# Side chains at the interface of a minibinder and a DUF3846 protein

Target, a DUF3846 domain-containing protein from Eubacteriales: MSKIKVLVVEPNRNPYVKEIRPTLKEEQKIVGGLIEPVDLDENGEIVLICNEKGKVNRMQPNRYVPQIEDTVFGTFFLCGGEGEDFSSLSGQQIFYFRNYFAVGNPLDIGKGRSSCR

Starting minibinder, 89 residues: SAERERLEAELRARIRELIDRIRRAATGPLEKLGRETFYILRFVLESGDPKQVALSFDQLRRRLEGTPLRPIVDEISRAAAAPLEALLA

Backbone model:
């Protein structure tokens, strides 16, 4: 199984690229528990992977993610989706999200607020 | 042991059946939910760990509550209960 490039977003830290094998063990290790996969788009081109119990376990609030209209708790990462498989993010996707999730980003309009249901 | 191998094979077959039924049922407005569910199920099948299977069945029941996909998970998890309990013993 070849490695893919993902973008890891930790609370209060700048995002970084990591190469992982898209296995259950590696993905659960990043998020600290069972994964919760959420497609960021209708076609599943970008997938957000976070901890399934991030809110319940009171993990640190991390970032507001406008594509899902919600705040993600704990460390999460983004990867590509290709059909039913995970894939690398493109260079353009990495550039966009690395800047969007940068600490102190002036375009962060959801900082400090929660879009709770 | 041969008994453990048989139980693990039965568990894998139930998970494959679940995947197939989710794939068929998750059409139209359910496509996104099905894709997200499938990401979880693939890992469960690949792990082969009975503890992981049990945790993931619980996760899927919570995630799919109130959706047309929930009854499928309920049926399969009930059918898998005996081999799963034996493997966890």
């Amino acid at each position: 199984m070849s490695k893919i490039k993902v973008l890891v977003v930790e609370p209060n830290r700048n995002p970084y690229v990591k190469e992982i094998r898209p296995t259950l063990k590696e993905e659960q290790k990043i998020v600290g528990g069972l994964i919760e996969p959420v497609d960021l788009d209708e076609n599943g081109e970008i997938v957000l992977i976070c901890n399934e119990k991030g809110k319940v376990n009171r993990m640190q609030p991390n970032r507001y993610v406008p594509q899902i209209e919600d705040t993600v708790f704990g460390t999460f990462f983004l990867c590509g989706g290709e059909g039913e498989d995970f894939s690398s993010l493109s260079g353009q996707q990495i550039f966009y999200f690395r800047n969007y999730f940068a600490v102190g980003n002036p375009l962060d309009i959801g900082k400090g607020r929660s879009s709770c249901r | 042991s041969a008994e453990r191998e048989r139980l693990e094979a039965e568990l894998r077959a139930r998970i494959r059946e679940l995947i197939d039924r989710i794939r068929r049922a998750a059409t139209g407005p359910l496509e996104k939910l099905g894709r997200e569910t499938f990401y979880i199920l693939r890992f469960v099948l690949e792990s082969g760990d009975p503890k992981q299977v049990a945790l993931s069945f619980d996760q899927l029941r919570r995630r799919l509550e109130g959706t047309p996909l929930r009854p499928i998970v309920d049926e399969i998890s009930r059918a898998a209960a005996a081999p799963l309990e034996a493997l966890l013993a």

The site on the target combined an exposed strand (I35 to D39), a helix bearing L24, E27 and Q28, and acidic residues including E42, E52, E84 and D85. The binder met it mainly with helices 2 and 3.

Nothing here was measured; every structure and every effect on binding was computed. Each round tested one or more swaps against the reference, the best design up to that point.

## 1. Q59E

Binder Q59, on helix 3, hydrogen-bonded to the backbone of target I35 and lay against target E52. In the Q59E variant, predicted binding was much weaker than in the starting design. No reliable pose emerged. Glutamate lacks the amide's hydrogen-bond donor and would put a negative charge beside E52, both plausible costs.

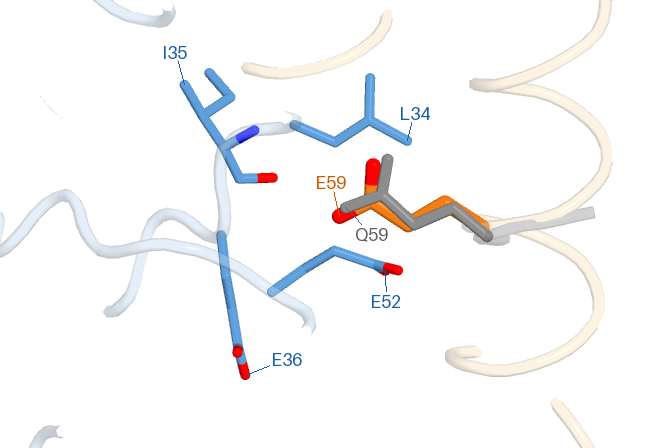
Q59E near target I35 and E52, with the old side chain gray, the new one orange and target residues blue. Dashes in these pictures mark polar contacts in a single prediction; the text follows the consensus of the predictions, so the two can differ.

## 2. R42N

Binder R42, on helix 2, formed a salt bridge with target D85. With R42N, the binder was expected to bind about as tightly. Asparagine hydrogen-bonded to the backbone of target E84, perhaps offsetting the lost bridge. The reference kept its arginine.

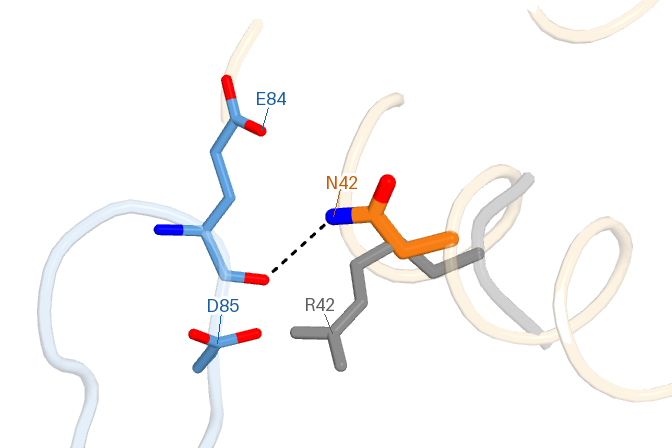
R42N with target E84 and D85.

## 3. R35K/E36Q

On helix 2, binder R35 paired with target D39 and hydrogen-bonded to the target's E42 backbone. Binder E36 touched target V38 and bonded to the D39 backbone, despite their like charges. Relative to the reference, R35K/E36Q seemed to strongly disfavor the modelled complex. The binder could not be placed with confidence, and the two effects could not be separated.

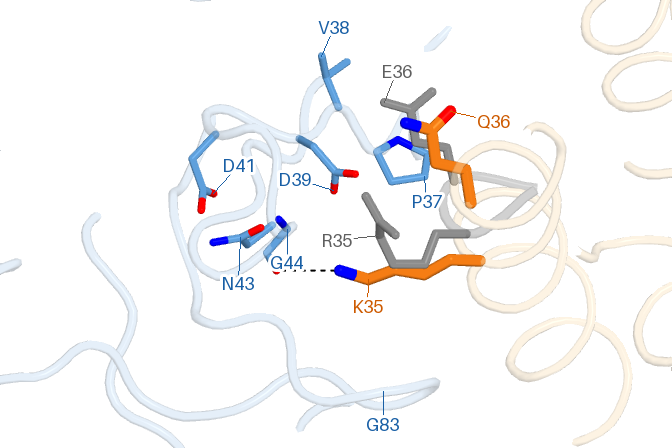
R35K/E36Q near target V38, D39 and N43.

## 4. Y39R

Binder Y39, midway along helix 2, rested against target P37, V47, E84 and F86. Predicted binding after Y39R improved, and the variant became the reference.

Arginine still packed against P37, V47 and F86, but added a salt bridge to target D39 and hydrogen bonds to the target backbone at G44, G83 and D85. Its aliphatic stem apparently stood in for the ring, while its guanidinium group satisfied oxygens that tyrosine had left unused.

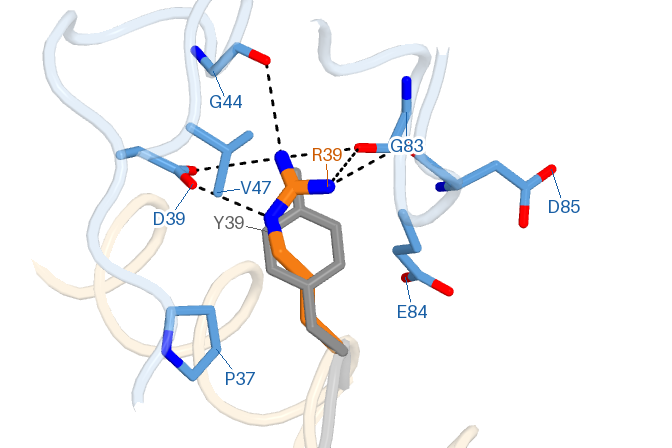
Y39R among target P37, D39, G44, V47, G83 and D85.

## 5. R23H

Binder R23 reached from helix 1 to form a salt bridge with target E84. The R23H variant's predicted grip was no tighter or looser than before, and it was not kept. Histidine only grazed E84, suggesting that this outlying bridge contributed little.

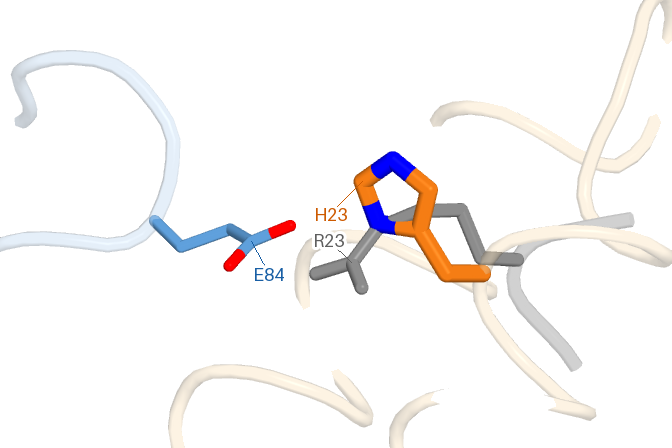
R23H beside target E84.

## 6. E46D/R62K

Binder E46, on helix 2, brushed target L24. Binder R62, on helix 3, paired with target E52 close to the positive K53. Once E46D/R62K was made, the predicted interaction was undermined. Neither new residue held a steady contact. Losing the E52 bridge was a plausible cause, though neither swap was tested alone.

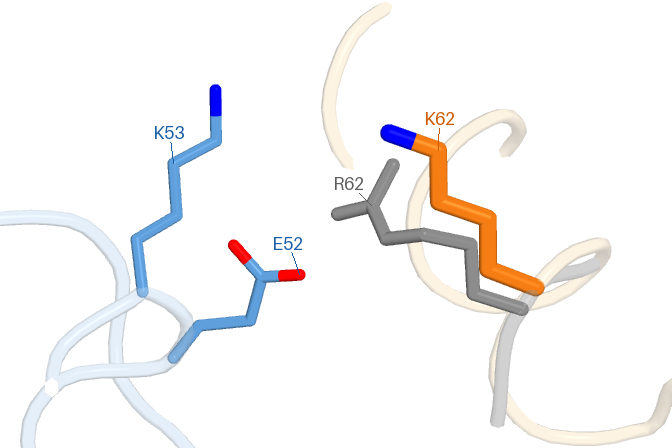
R62K near target E52 and K53.

## 7. F38I

Binder F38, on helix 2, leaned on target E84. In the F38I variant, computed binding was stronger than in the reference, so isoleucine was carried forward. It also packed against E84, and binder R42 gained a salt bridge to that glutamate. The smaller side chain may have made room for the pairing.

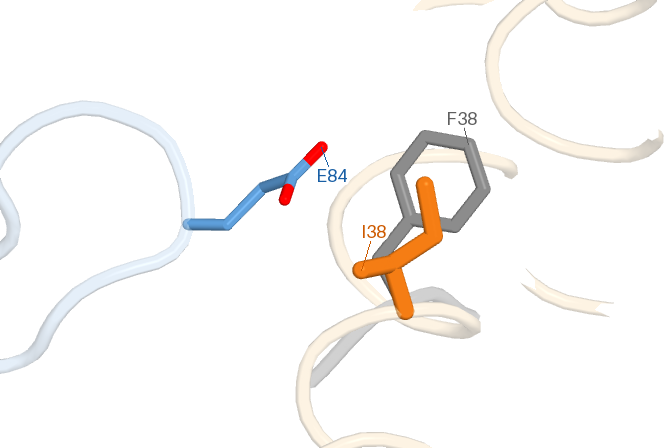
F38I beside target E84.

## 8. I40L

Binder I40, on helix 2, sat against target P37. With I40L, the binder was expected to bind just as tightly, and the reference stayed. Leucine reached target I35 as well, while binder Q52 lost its hydrogen bond to target Q28. Either aliphatic shape seemed adequate for this nonpolar patch.

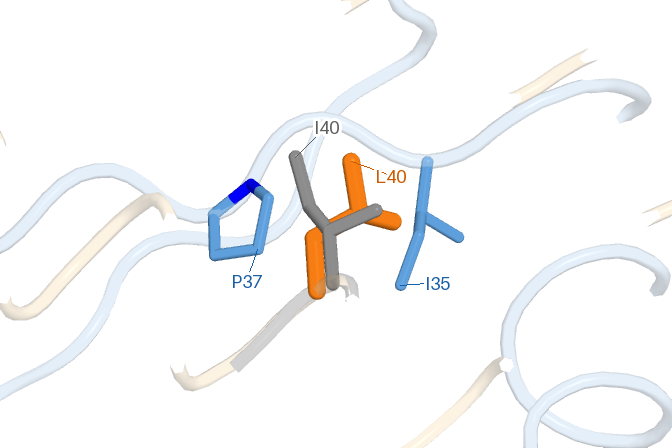
I40L with target I35 and P37.

## 9. K32Y/R39A

Binder K32, early in helix 2, touched target D39 and bonded to its backbone, while binder R39 held the network from round 4. Relative to the reference, K32Y/R39A was predicted to disfavor complex formation severely. No dependable pose was found. Alanine could reproduce none of the arginine's side-chain bonds, a likely cost, but the tyrosine may also have contributed.

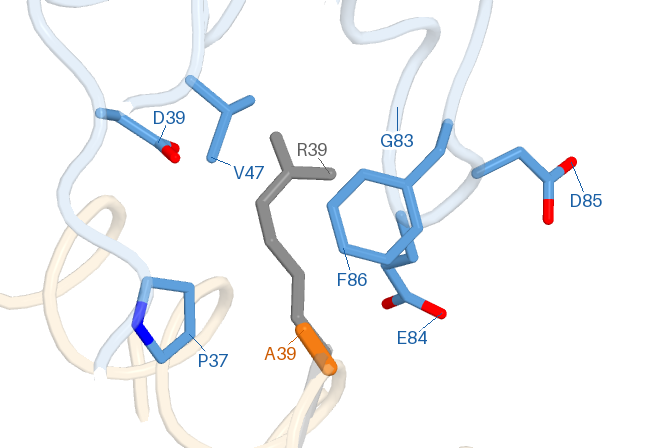
R39A near target P37, D39, V47 and F86, with the variant laid onto the earlier design's pose.

## 10. E36S

Binder E36 lay across target V38 and D39, bonding to the latter's backbone. Predicted binding after E36S remained comparable, and the swap was not adopted. Serine hydrogen-bonded to the backbone of target P37, and binder K32 left target D39 for a salt bridge with target E42. These new bonds, with relief from like-charge repulsion, may have balanced the losses.

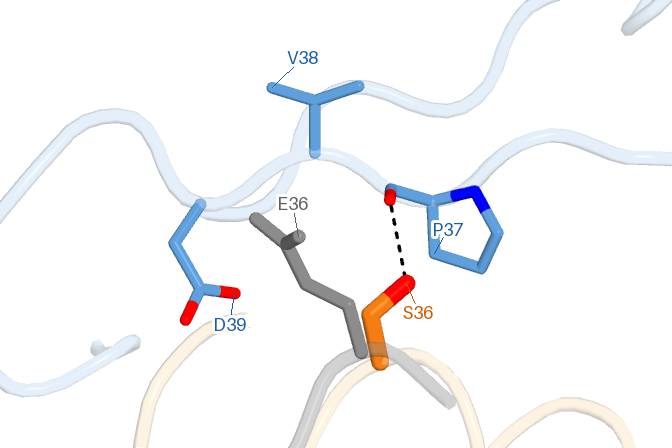
Binder E36S along target P37, V38 and D39.

## 11. L55F

Binder L55, on helix 3, packed against target L34. The L55F variant's modelled grip was far looser than before. The ring touched both L34 and target E52, but over on helix 2, binder K32 lost target D39 and binder E36 lost target V38. The extra bulk may have shifted the whole binder on the strand.

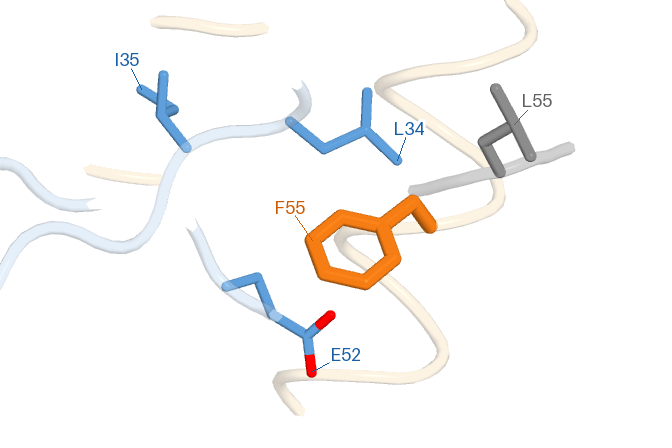
L55F near target L34, I35 and E52.

## 12. R42M/R63E

Binder R42 by now bridged target E84 and D85. Binder R63, on helix 3, paired with target E36 and bonded to the target's P37 backbone. Once R42M/R63E was made, the computed interaction was badly undermined.

Methionine merely packed against E84. The new glutamate found target R117 but also sat near the target's negative E36 and E52. Removing positive charge and adding negative charge probably suited this acidic surface poorly, although each swap's share was unknown.

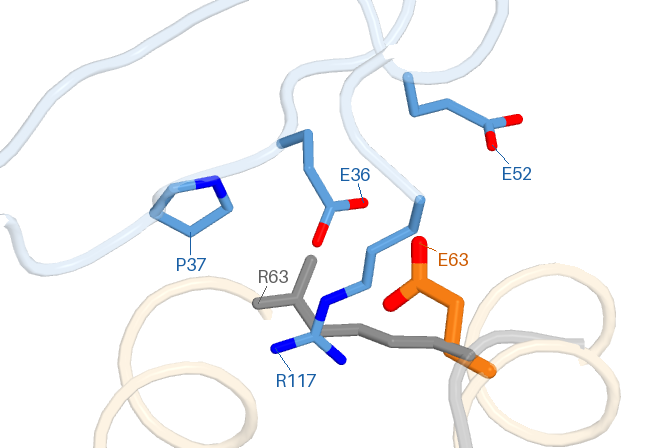
R63E among target E36, P37, E52 and R117.

## 13. E36V

Binder E36 still held its backbone bond to target D39 and its contact with target V38. In the E36V variant, predicted binding was weaker than in the reference. Valine only skimmed target P37 and D39, and binder R39 slipped off target P37 and V47. Unlike serine, valine had no polar group to offer the strand's backbone, which may explain the difference.

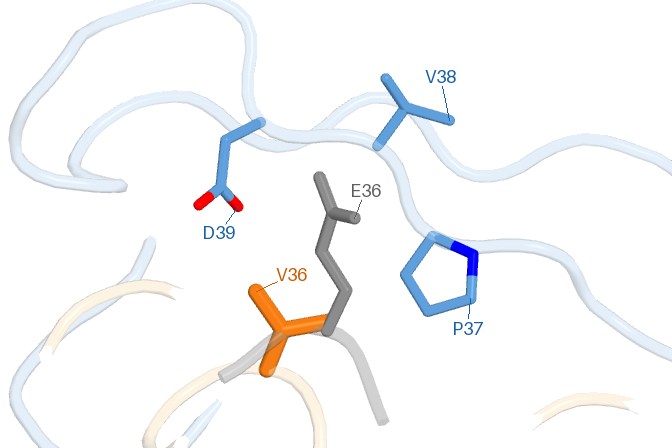
Binder E36V along target P37, V38 and D39.

## 14. E36Y

The same binder glutamate, lying against target V38 and D39, was next replaced by tyrosine. With E36Y, the binder was expected to bind less tightly. Tyrosine packed against target P37 and the target's own E36, hydrogen-bonding to the latter. Binder K32 moved to target E42, as it had with serine, so that shift alone could not explain the decline. What valine and tyrosine both lacked was a bond to the strand's backbone.

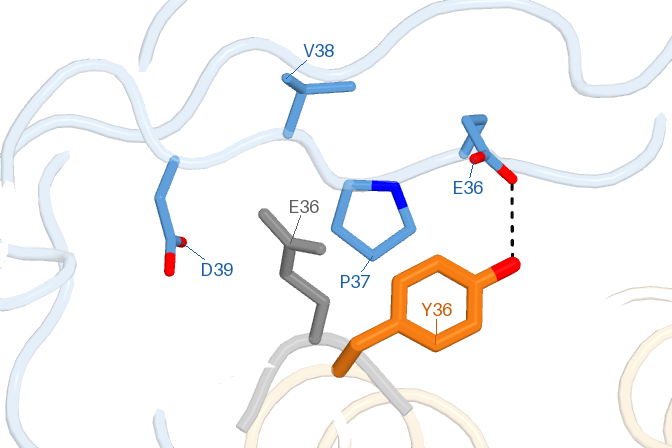
Binder E36Y near target E36, P37, V38 and D39.

## 15. R35N

Binder R35 bridged target D39, bonded to the target's E42 backbone and touched target N43 and G83. Relative to the reference, R35N seemed to greatly disfavor the predicted complex. Asparagine kept only the G83 contact, and binder K32 and E36 lost contacts with the strand. A short, neutral side chain apparently could not tie the strand to the neighboring loop.

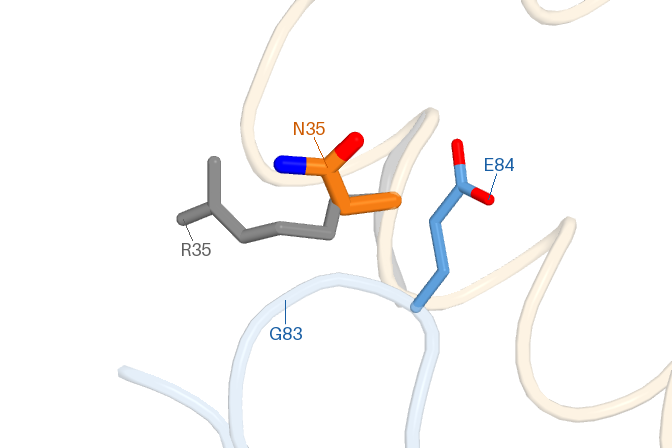
R35N near target G83 and E84, with the old binder laid onto the new pose.

## 16. R42K

Binder R42 packed against target E84 and formed salt bridges with it and D85. Predicted binding after R42K improved, making this the new reference. Lysine kept the bridges, binder R35 and R39 settled against E84, and binder S47 reached target L24. The slimmer head group may have allowed closer seating. Charge alone was no explanation, since arginine had it too and neutral asparagine had earlier been tolerated.

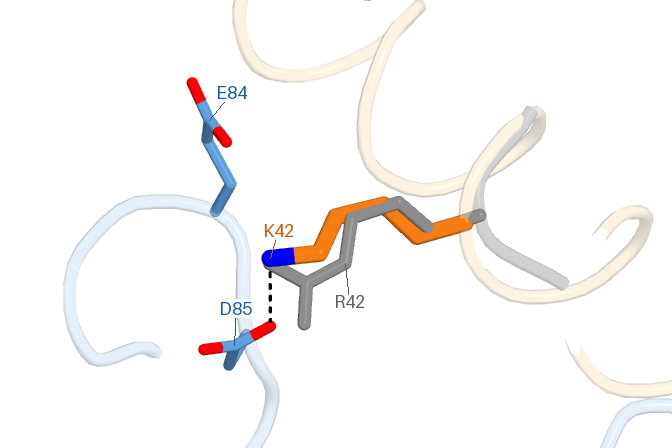
R42K with target E84 and D85.

## 17. R35A

Binder R35 retained its bonds to target D39 and E42 and now touched target N43 and E84. The R35A variant's predicted grip was much looser than before. Alanine contacted only target G83, and binder K32 and E36 again lost strand contacts. The resemblance to R35N suggested that this arginine also held its neighbors in position.

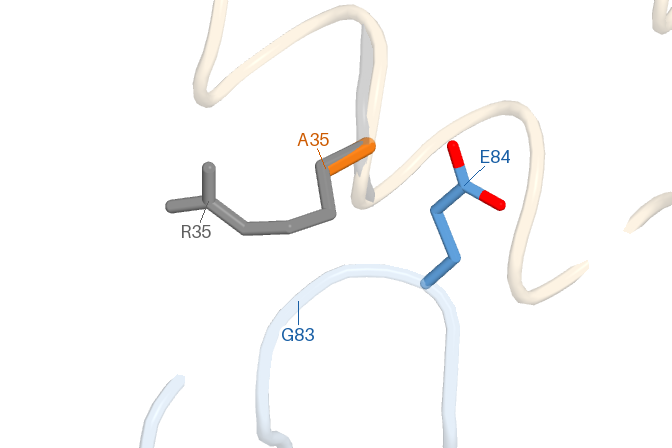
R35A near target G83 and E84, with the old binder laid onto the new pose.

## 18. E36H/K42H

Binder E36 bonded to the target's D39 backbone, and binder K42 bridged target E84 and D85. Once E36H/K42H was made, the modelled interaction was sharply undermined. Binder H36 hydrogen-bonded to target D39 and binder H42 to target E84, but the lysine's bridges were gone, and binder R35 released target E42 and N43. The mostly neutral rings were probably poor substitutes, though neither could be singled out.

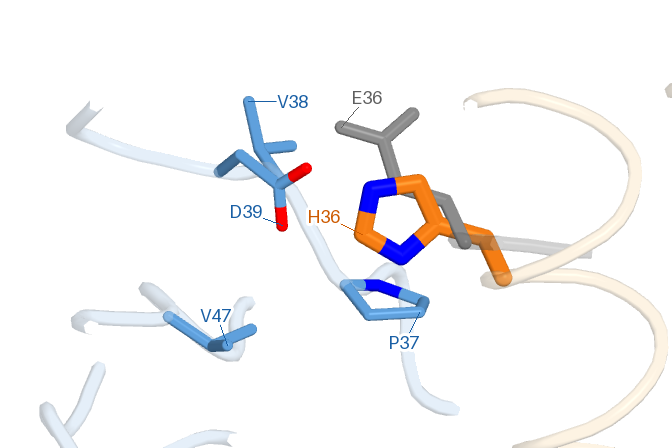
Binder E36H near target P37, V38, D39 and V47.

## 19. F43H/E46D

Binder F43, on helix 2, nestled among target P22, T23, L24, E27, I35 and F86, while binder E46 only grazed target M1, T23 and L24. In the F43H/E46D variant, predicted binding was stronger than in the reference, and both swaps were kept.

Histidine preserved most of the packing and added hydrogen bonds to target E27 and the P22 backbone; aspartate made only glancing contact. A polar ring plausibly suited this partly polar pocket, but no variant isolated its contribution.

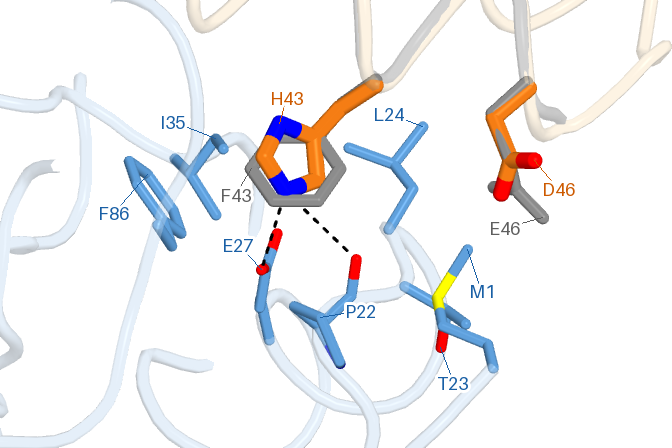
F43H/E46D near target M1, P22, T23, L24, E27 and F86.

## The final design

The best design carried F38I/Y39R/R42K/F43H/E46D, all on helix 2. It was predicted to bind far better than the starting design, with a confidently modelled interface.

Final sequence: SAERERLEAELRARIRELIDRIRRAATGPLEKLGRETIRILKHVLDSGDPKQVALSFDQLRRRLEGTPLRPIVDEISRAAAAPLEALLA

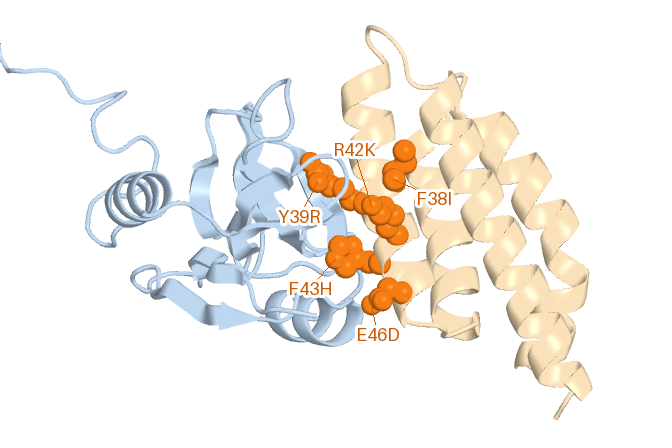
The whole final complex, with the target pale blue, the binder pale orange and side chains that differ from the start as orange spheres.

## What this target wants from a binder

The predictions favored arginines at binder positions 35 and 39, both pairing with target D39 and bonding to nearby backbone. Beside target E84 and D85, they preferred isoleucine to phenylalanine at binder position 38, and lysine to arginine at 42. Histidine at 43, tested only alongside D46, fitted the pocket by target E27.

Along the strand, binder position 36 did best with glutamate or serine, each bonded to the target backbone, and position 40 accepted isoleucine or leucine. On helix 3, the models favored leucine at 55 and glutamine at 59. They also supported keeping R62 and R63 opposite target acids, though those were changed only in pairs of swaps. The bridge from binder R23 appeared dispensable.

The changes to avoid, by these predictions, were shortening binder R35, putting valine or tyrosine at 36, enlarging L55 to an aromatic ring, and placing acidic side chains near target E52.